# Nanobody substitutions against a NYN domain-containing protein

The target is a NYN domain-containing protein from Mycobacteriales.

Target sequence: MPFTETLKDAKGRKAAKRRIVLVDIENVVGGLSAVRDHVSWAKVVIGECVPAQPGDQVVIGVGPTGLLDLACAWKSVRYVMRPGQNGADLALLEVLGENIADRFTEVVLVSGDGIFTHAIAALASRGVKTTVVAHASGLSRRLEFAAGEVRLLPEQPSPRSVAAVSNMDVA

Starting nanobody, numbered sequentially along its chain: QLQLVESGGGLVQAGGSMRLSCAASGSISGKIMGWHRQAPGKQRELVAAIFQEYTRYDDSVKGRFTISRDNTKNTVYLQMNSLKVEDTAVYYCARLALDYDGRDYWGQGTQVTVSS

This is the structural model for those sequences.
Amino acid sequence: MPFTETLKDAKGRKAAKRRIVLVDIENVVGGLSAVRDHVSWAKVVIGECVPAQPGDQVVIGVGPTGLLDLACAWKSVRYVMRPGQNGADLALLEVLGENIADRFTEVVLVSGDGIFTHAIAALASRGVKTTVVAHASGLSRRLEFAAGEVRLLPEQPSPRSVAAVSNMDVA
Amino acid sequence: QLQLVESGGGLVQAGGSMRLSCAASGSISGKIMGWHRQAPGKQRELVAAIFQEYTRYDDSVKGRFTISRDNTKNTVYLQMNSLKVEDTAVYYCARLALDYDGRDYWGQGTQVTVSS
Repeated sequence: MPFTETLKDAKGRKAAKRRIVLVDIENVVGGLSAVRDHVSWAKVVIGECVPAQPGDQVVIGVGPTGLLDLACAWKSVRYVMRPGQNGADLALLEVLGENIADRFTEVVLVSGDGIFTHAIAALASRGVKTTVVAHASGLSRRLEFAAGEVRLLPEQPSPRSVAAVSNMDVA
Repeated sequence: QLQLVESGGGLVQAGGSMRLSCAASGSISGKIMGWHRQAPGKQRELVAAIFQEYTRYDDSVKGRFTISRDNTKNTVYLQMNSLKVEDTAVYYCARLALDYDGRDYWGQGTQVTVSS
């Protein structure tokens, strides 16, 4: 038996074509307080940029009050959270440190936050296919260069922002 | 298998108060617990949810309803004050999944009827 071929096939087959999708929902919708009003929009646009594949593991990082807004609306996903400032980001970083290269061949990160740059670069150096999905306006240059592929989310309309600008004109 | 049993429903006049209870056959500590309601011909909607010390309410009940829990009794409560006719529904207790291969658990429901 060619020992090298058998060993490589076994290790190659153990790294079955699996994808993990990490969603920084607060980054997508523009903050923790926006989660409730925009979860339906976020599901649609993320689903368009990252069409579901069999065997996907979807992980959503969110603060505790956003969790209560999401748990009924977004099923069949893993929620991770930490209390405190940047807790959602730190929870997702912990997931990215979970021996991902041995269990997944592809990582999709739905966030433009530069805090993820080193984790994405490390996975790419281990041969993991890396895709970043983000708003163009919020995409860190460092994260963009670290990723193997970038996809852009559409910008959502903000009728509340138009009303605020109108009030400033009166002054 | 986790079982959730609601009680405390019934008929109440508008402006009145009522307290619902949900007894769980297993631990609710560290779980997302919630109350949902379904009016005739409508879809089931979230009324209130609780996770650790955090709570969330539907806007239509905010300030009138209070969710709470007693982990030592494995029981979740919904205190409903200033009841309105539009609060009439079957109320369901739920434990909501936090993971992709978890499942939601639902009670059988308790009827709340608010008469004018």

All structures and changes in binding described here come from computation, not measurement.

## 1. Arg56Lys/Tyr100Trp

The binder's Arg56, in CDR2, touches target Leu68 and forms a salt bridge with Asp69, close to the like-charged Arg36. Its Tyr100, in CDR3, meets target Gln57, Ser76 and Val77. What does Arg56Lys/Tyr100Trp do?

It is predicted to weaken binding, so the starting design remains the incumbent, the best so far. Lysine keeps the salt bridge and tryptophan keeps a backbone hydrogen bond to Val77, but the Gln57 and Ser76 contacts disappear. Either substitution could be responsible.

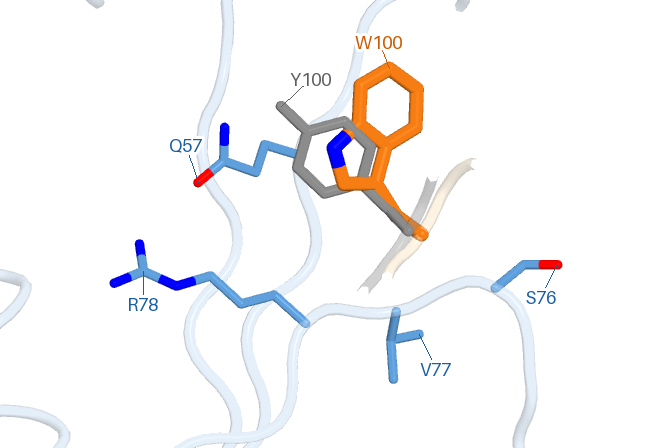
Tyr100Trp is shown with the old side chain gray, the new one orange, and target Gln57, Ser76, Val77 and Arg78 blue. In every panel, a dashed line is a polar contact in that particular model; only those that persist from model to model count as bonds in the text.

## 2. Phe51Trp/Arg56Gln

The binder's Phe51 rests against target Leu67 and Met81, while Arg56 pairs with target Asp69. How does Phe51Trp/Arg56Gln fare?

Predicted affinity is far lower, and no reliable bound arrangement emerges. The larger ring may not fit, and neutral glutamine cannot form a salt bridge, but their effects cannot be separated.

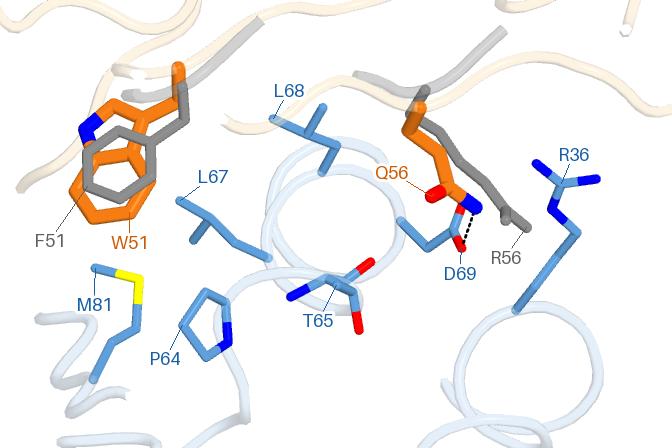
Phe51Trp/Arg56Gln is shown with target residues including Arg36, Leu67, Asp69 and Met81.

## 3. Thr55Ala/Tyr100Phe

The binder's Thr55 only grazes target Leu68, whereas Tyr100 lies against target Gln57, Ser76 and Val77. What follows when Thr55Ala/Tyr100Phe removes both hydroxyl groups?

The design is disfavored by the calculation. Phe100 loses Gln57, and binder Leu98 loses its packing against target Tyr79, although binder Tyr54 gains target Thr65. The tyrosine hydroxyl may help engage Gln57, but Thr55Ala could also contribute.

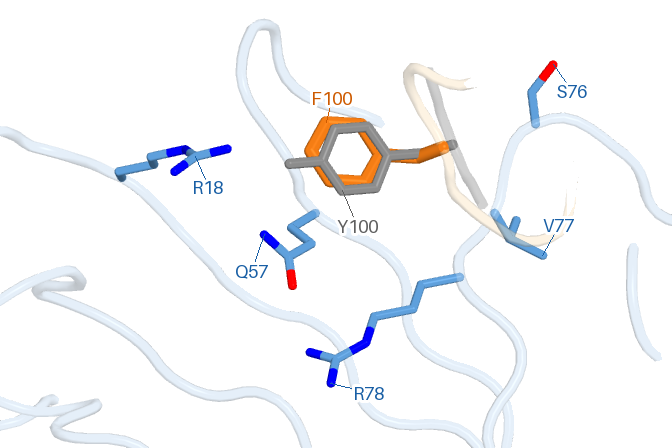
Tyr100Phe appears beside target residues including Gln57, Ser76 and Val77.

## 4. Ile50Tyr/Leu96Glu/Leu98Ser

In the binder, Ile50 brushes target Leu68, Leu96 touches target Ala71, and Leu98 sits against target Leu67 and Tyr79. What is the effect of Ile50Tyr/Leu96Glu/Leu98Ser?

The predicted effect is strongly negative, and the binder cannot be placed with confidence. Putting charged and polar groups at two largely hydrophobic contacts is a plausible cause, though the bulkier residue at 50 may matter too.

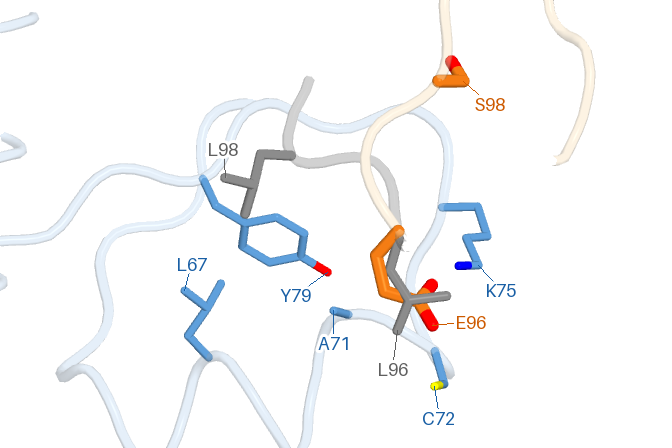
Leu96Glu/Leu98Ser is overlaid on the incumbent's pose, with target Leu67, Ala71, Cys72, Lys75 and Tyr79.

## 5. Leu98Gly

Besides touching target Leu67 and Tyr79, the binder's Leu98 makes a backbone hydrogen bond with Tyr79. What happens when Leu98Gly removes the side chain?

The design is predicted to bind far worse. Gly98 holds no steady contact, the binder shifts, and its Tyr100 loses target Gln57, Ser76 and the hydrogen bond to Val77. A side chain here probably keeps CDR3 aligned, whereas glycine offers little packing and much flexibility.

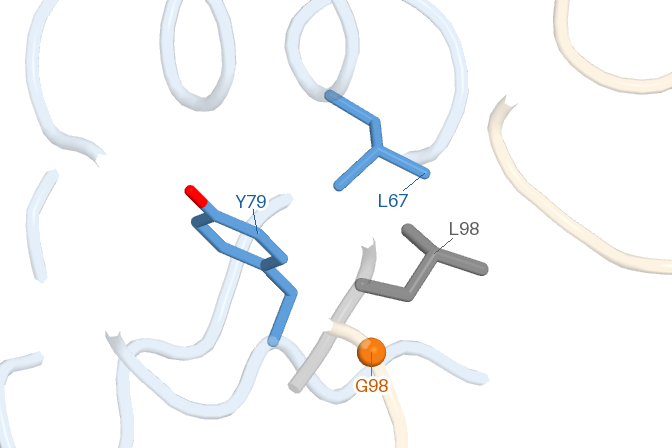
Leu98Gly is shown with target Leu67 and Tyr79.

## 6. Thr55Ile/Arg56Lys

The binder's Thr55 scarcely reaches target Leu68, while Arg56 contacts target Leu68 and Asp69. How does Thr55Ile/Arg56Lys compare with the incumbent?

It is strongly disfavored by the calculation. Ile55 remains marginal to the interface, and Lys56 keeps arginine's partners, including the salt bridge. The contacts do not explain the loss.

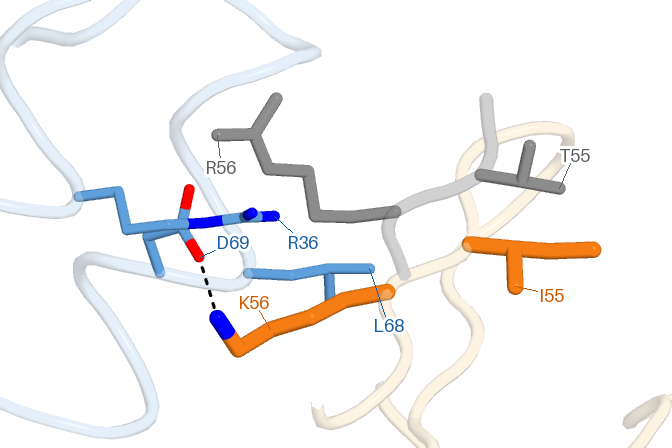
Thr55Ile/Arg56Lys is drawn with target Arg36, Leu68 and Asp69.

## 7. Arg56Lys/Leu96Ile

The binder's Arg56 bridges to target Asp69, and its Leu96 touches only target Ala71. What comes of Arg56Lys/Leu96Ile?

Predicted affinity is essentially unchanged, and the incumbent stays. Lys56 retains the salt bridge, while Ile96 reaches target Cys72 as well as Ala71. The substitutions could both be neutral, or they could cancel.

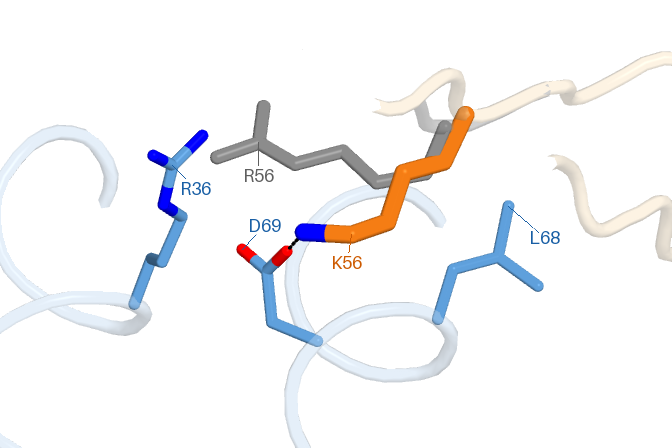
Arg56Lys appears with target Arg36, Leu68 and Asp69.

## 8. Arg56Lys

The binder's Arg56 lies along target Leu68 and pairs with Asp69. What does Arg56Lys do alone?

It is predicted to weaken binding. Both contacts survive, but binder Leu98 loses its backbone hydrogen bond to target Tyr79, so the shorter lysine may seat the binder differently. Comparison with this design suggests that Leu96Ile offsets a loss in design 7, while Thr55Ile deepens it in design 6.

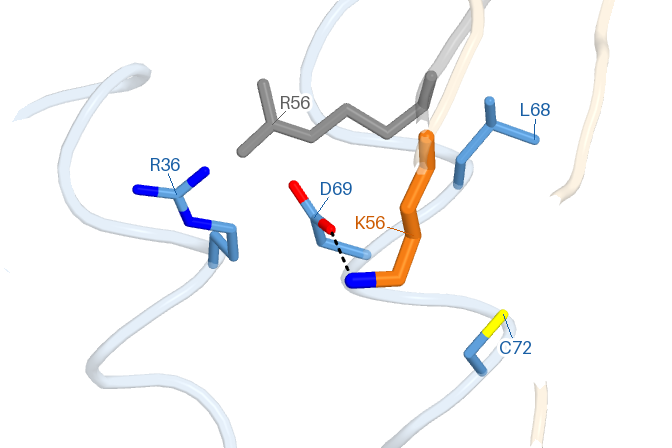
Arg56Lys is shown with target Arg36, Leu68, Asp69 and Cys72.

## 9. Ile50Glu

The binder's Ile50 makes only glancing contact with target Leu68. Does Ile50Glu make a difference?

The predicted effect is negative. Glutamate is just as peripheral, so the contacts offer no explanation. One possibility is that isoleucine better supports the shape of CDR2.

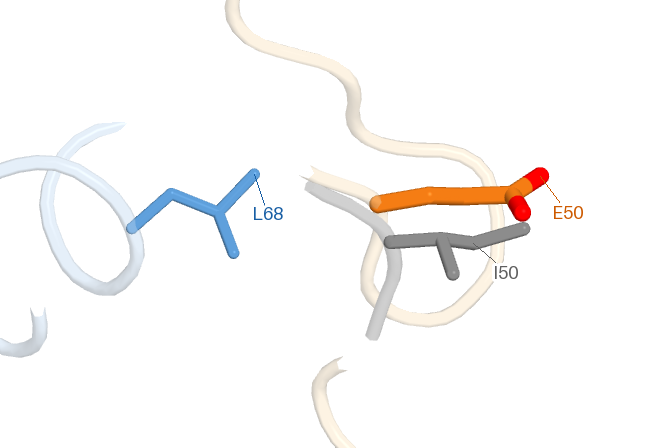
Ile50Glu is drawn beside target Leu68.

## 10. Arg56Ile/Leu96Trp

The binder's Arg56 touches target Leu68 and lies near both the negative Asp69 and the positive Arg36. Its Leu96 meets target Ala71. How does Arg56Ile/Leu96Trp fare?

The design is predicted to bind better and becomes the incumbent. Ile56 keeps Leu68, giving up both the salt bridge and the likely repulsion from Arg36, while Trp96 covers target Ala71 and Cys72. Binder Tyr54 gains target Thr65.

There are losses too: binder Leu98 no longer packs against target Leu67 or Tyr79, and binder Asp104 loses a salt bridge with target Lys75. Broader hydrophobic coverage of the helical surface and less repulsion may outweigh them.

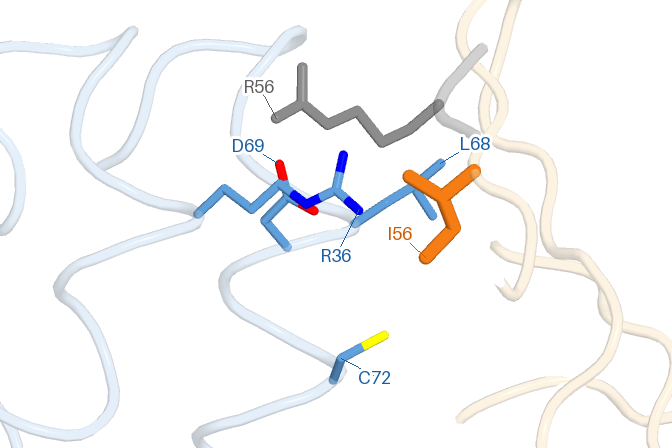
Arg56Ile is shown with target Arg36, Leu68, Asp69 and Cys72.

## 11. Leu98Val

In the new incumbent, binder Leu98 holds target Tyr79 only through a backbone hydrogen bond. What does Leu98Val change?

Predicted affinity is higher, and the substitution is carried forward. Val98 keeps the hydrogen bond and restores packing against Tyr79. Valine's short, beta-branched side chain favors an extended backbone, which probably suits pairing with this target strand.

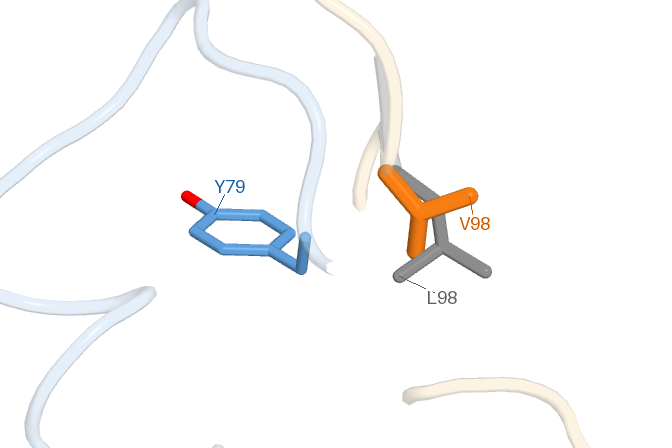
Leu98Val appears beside target Tyr79.

## 12. Ile56Arg

The binder's Ile56 contacts only target Leu68. What happens when Ile56Arg brings back the starting residue?

The calculation disfavors it, so the incumbent keeps isoleucine. Arginine touches target Leu68 and Cys72 and regains the Asp69 salt bridge, but it again approaches Arg36. Binder Tyr100 also loses a hydrogen bond to target Gln57. These costs apparently exceed the value of the salt bridge here.

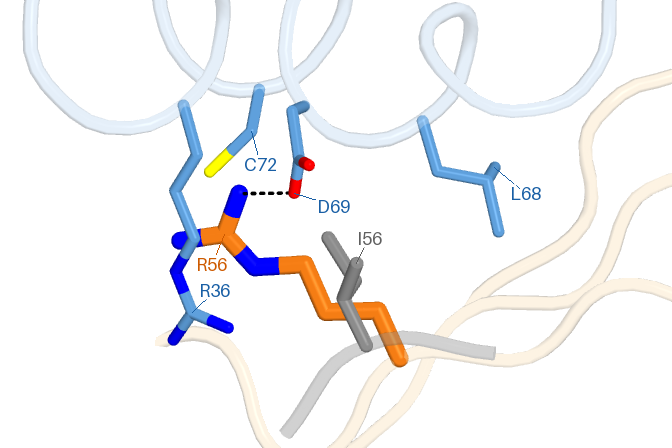
Ile56Arg is drawn with target Arg36, Leu68, Asp69 and Cys72.

## 13. Trp96Ile/Val98Leu/Tyr100Trp

In CDR3, Trp96 covers target Ala71 and Cys72, Val98 holds target Tyr79, and Tyr100 hydrogen-bonds to target Gln57 and Val77. How does Trp96Ile/Val98Leu/Tyr100Trp compare?

It is predicted to bind far worse, and the incumbent stands. Ile96 keeps the same partners, Leu98 adds target Leu67, and Trp100 spreads onto target Val59, Ser76 and Arg78. The Gln57 hydrogen bond disappears, as does binder Tyr54's contact with target Thr65. These losses may contribute, but the contacts do not readily explain so large a drop.

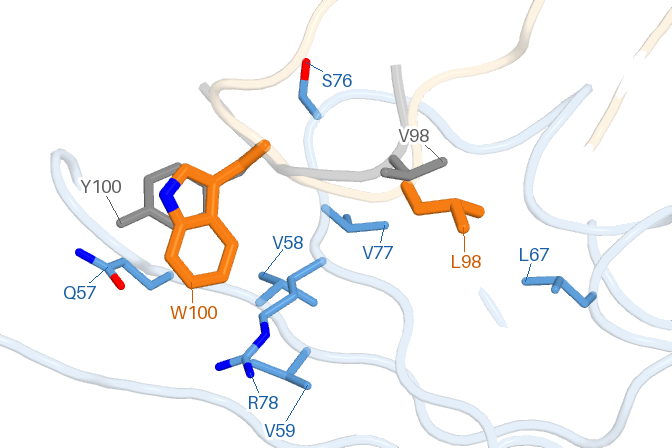
Val98Leu/Tyr100Trp is shown with target residues including Gln57, Val59, Leu67, Val77 and Arg78.

## 14. Ala49Leu/Ile56Arg/Gly102Glu

The binder's Ala49 hardly reaches target Leu68, Ile56 rests against that leucine, and Gly102 has no lasting target contact. What does Ala49Leu/Ile56Arg/Gly102Glu do?

It is predicted to strengthen binding, and all three substitutions enter the incumbent. Leu49 now presses against Leu68. Arg56 contacts target Leu68, Cys72 and Asp69, and binder Trp96 gains target Lys75, although both Arg56 and the binder's framework Lys62 sit near target Arg36.

Since Ile56Arg alone is disfavored, the gain probably depends on one or both of its companions. Leu49's hydrophobic contact is the more visible explanation, but Glu102, still without a steady partner, could act indirectly.

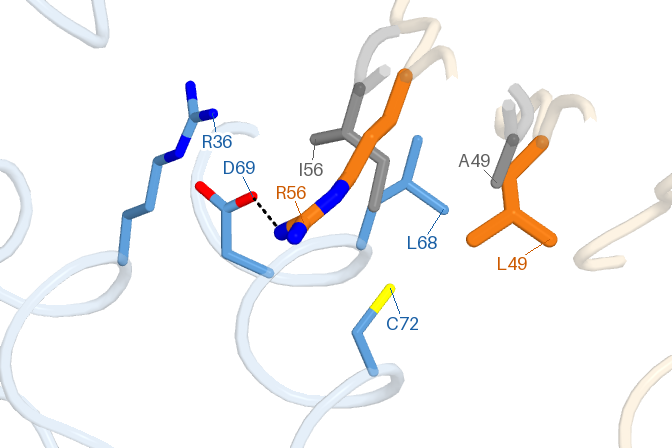
Ala49Leu/Ile56Arg appears with target Arg36, Leu68, Asp69 and Cys72.

## 15. Phe51Ser

The binder's Phe51 now sits among target Pro64, Leu67, Leu68 and Met81. What is the effect of Phe51Ser?

Predicted affinity is lower, so phenylalanine stays. Serine retains only Leu68. A small polar side chain probably leaves much of this hydrophobic patch uncovered.

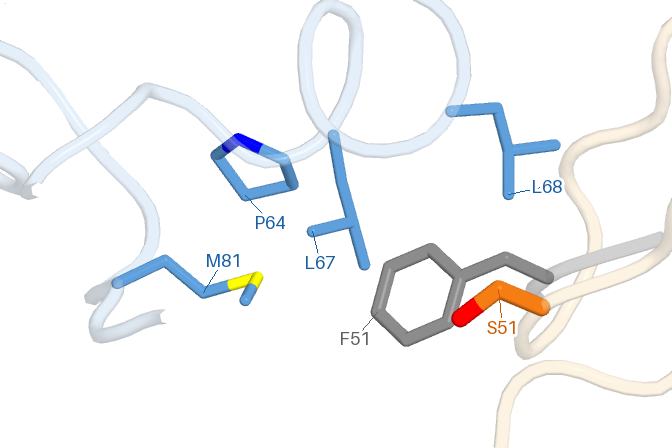
Phe51Ser is shown with target Pro64, Leu67, Leu68 and Met81.

## 16. Arg56Lys/Trp96Ile

The binder's Arg56 meets target Leu68, Asp69 and Cys72, while its Trp96 spans target Ala71, Cys72 and Lys75. How does Arg56Lys/Trp96Ile fare?

The predicted effect is negative, and the incumbent is retained. Lys56 keeps the salt bridge but loses Cys72, and Ile96 loses Lys75. Binder Leu49 and Tyr100 gain contacts, apparently too little to compensate for the shorter side chains. Neither substitution is isolated in this background.

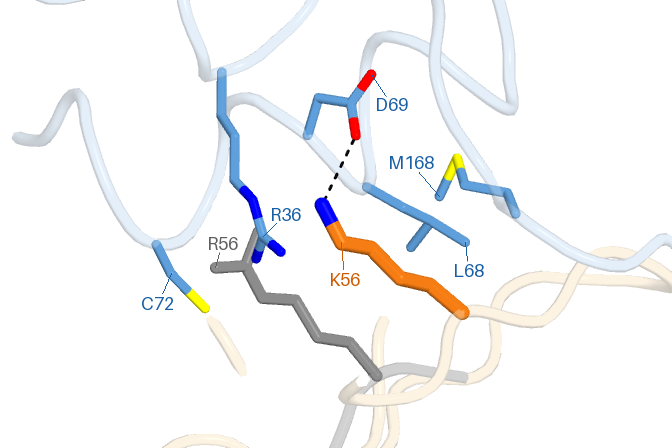
Arg56Lys is drawn with target residues including Arg36, Leu68, Asp69 and Cys72.

## What the predictions favor

Design 14 is the best overall and is predicted to bind far better than the starting nanobody. It differs by Ala49Leu/Leu96Trp/Leu98Val/Gly102Glu, with position 56 back at arginine.

Its sequence: QLQLVESGGGLVQAGGSMRLSCAASGSISGKIMGWHRQAPGKQRELVALIFQEYTRYDDSVKGRFTISRDNTKNTVYLQMNSLKVEDTAVYYCARWAVDYDERDYWGQGTQVTVSS

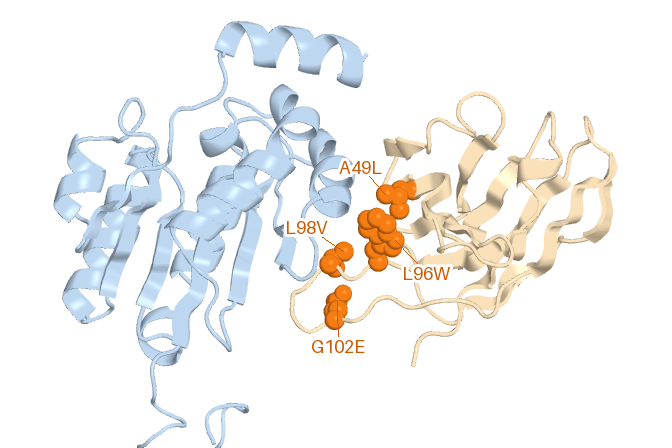
The whole final complex shows the target in pale blue and the binder in pale orange, with side chains that differ from the start as orange spheres.

The predictions favor hydrophobic coverage of the target's helical surface from Pro64 to Cys72. The binder supplies it through an aromatic Phe51, aliphatic Leu49 and broad Trp96, though the last two never change alone. Its Ile32 and Tyr54 also touch this surface but are not varied.

Along the target's Val77 to Tyr79 stretch, the calculation prefers a compact, branched valine at binder position 98, hydrogen-bonded through its backbone to Tyr79. It also appears to prefer tyrosine at 100, which can hydrogen-bond to target Gln57. Every design replacing that tyrosine is disfavored, although each carries other substitutions.

Binder position 56 is a compromise, because a positive charge that pairs with target Asp69 can also approach Arg36. In direct comparisons, isoleucine is favored over arginine and arginine over lysine, yet the best design accommodates arginine.

The predictions argue against glycine at binder position 98, serine at 51, glutamate at 50 and probably isoleucine at 55. They also caution against judging by contacts alone: a design can touch more of the target and still have much lower predicted affinity.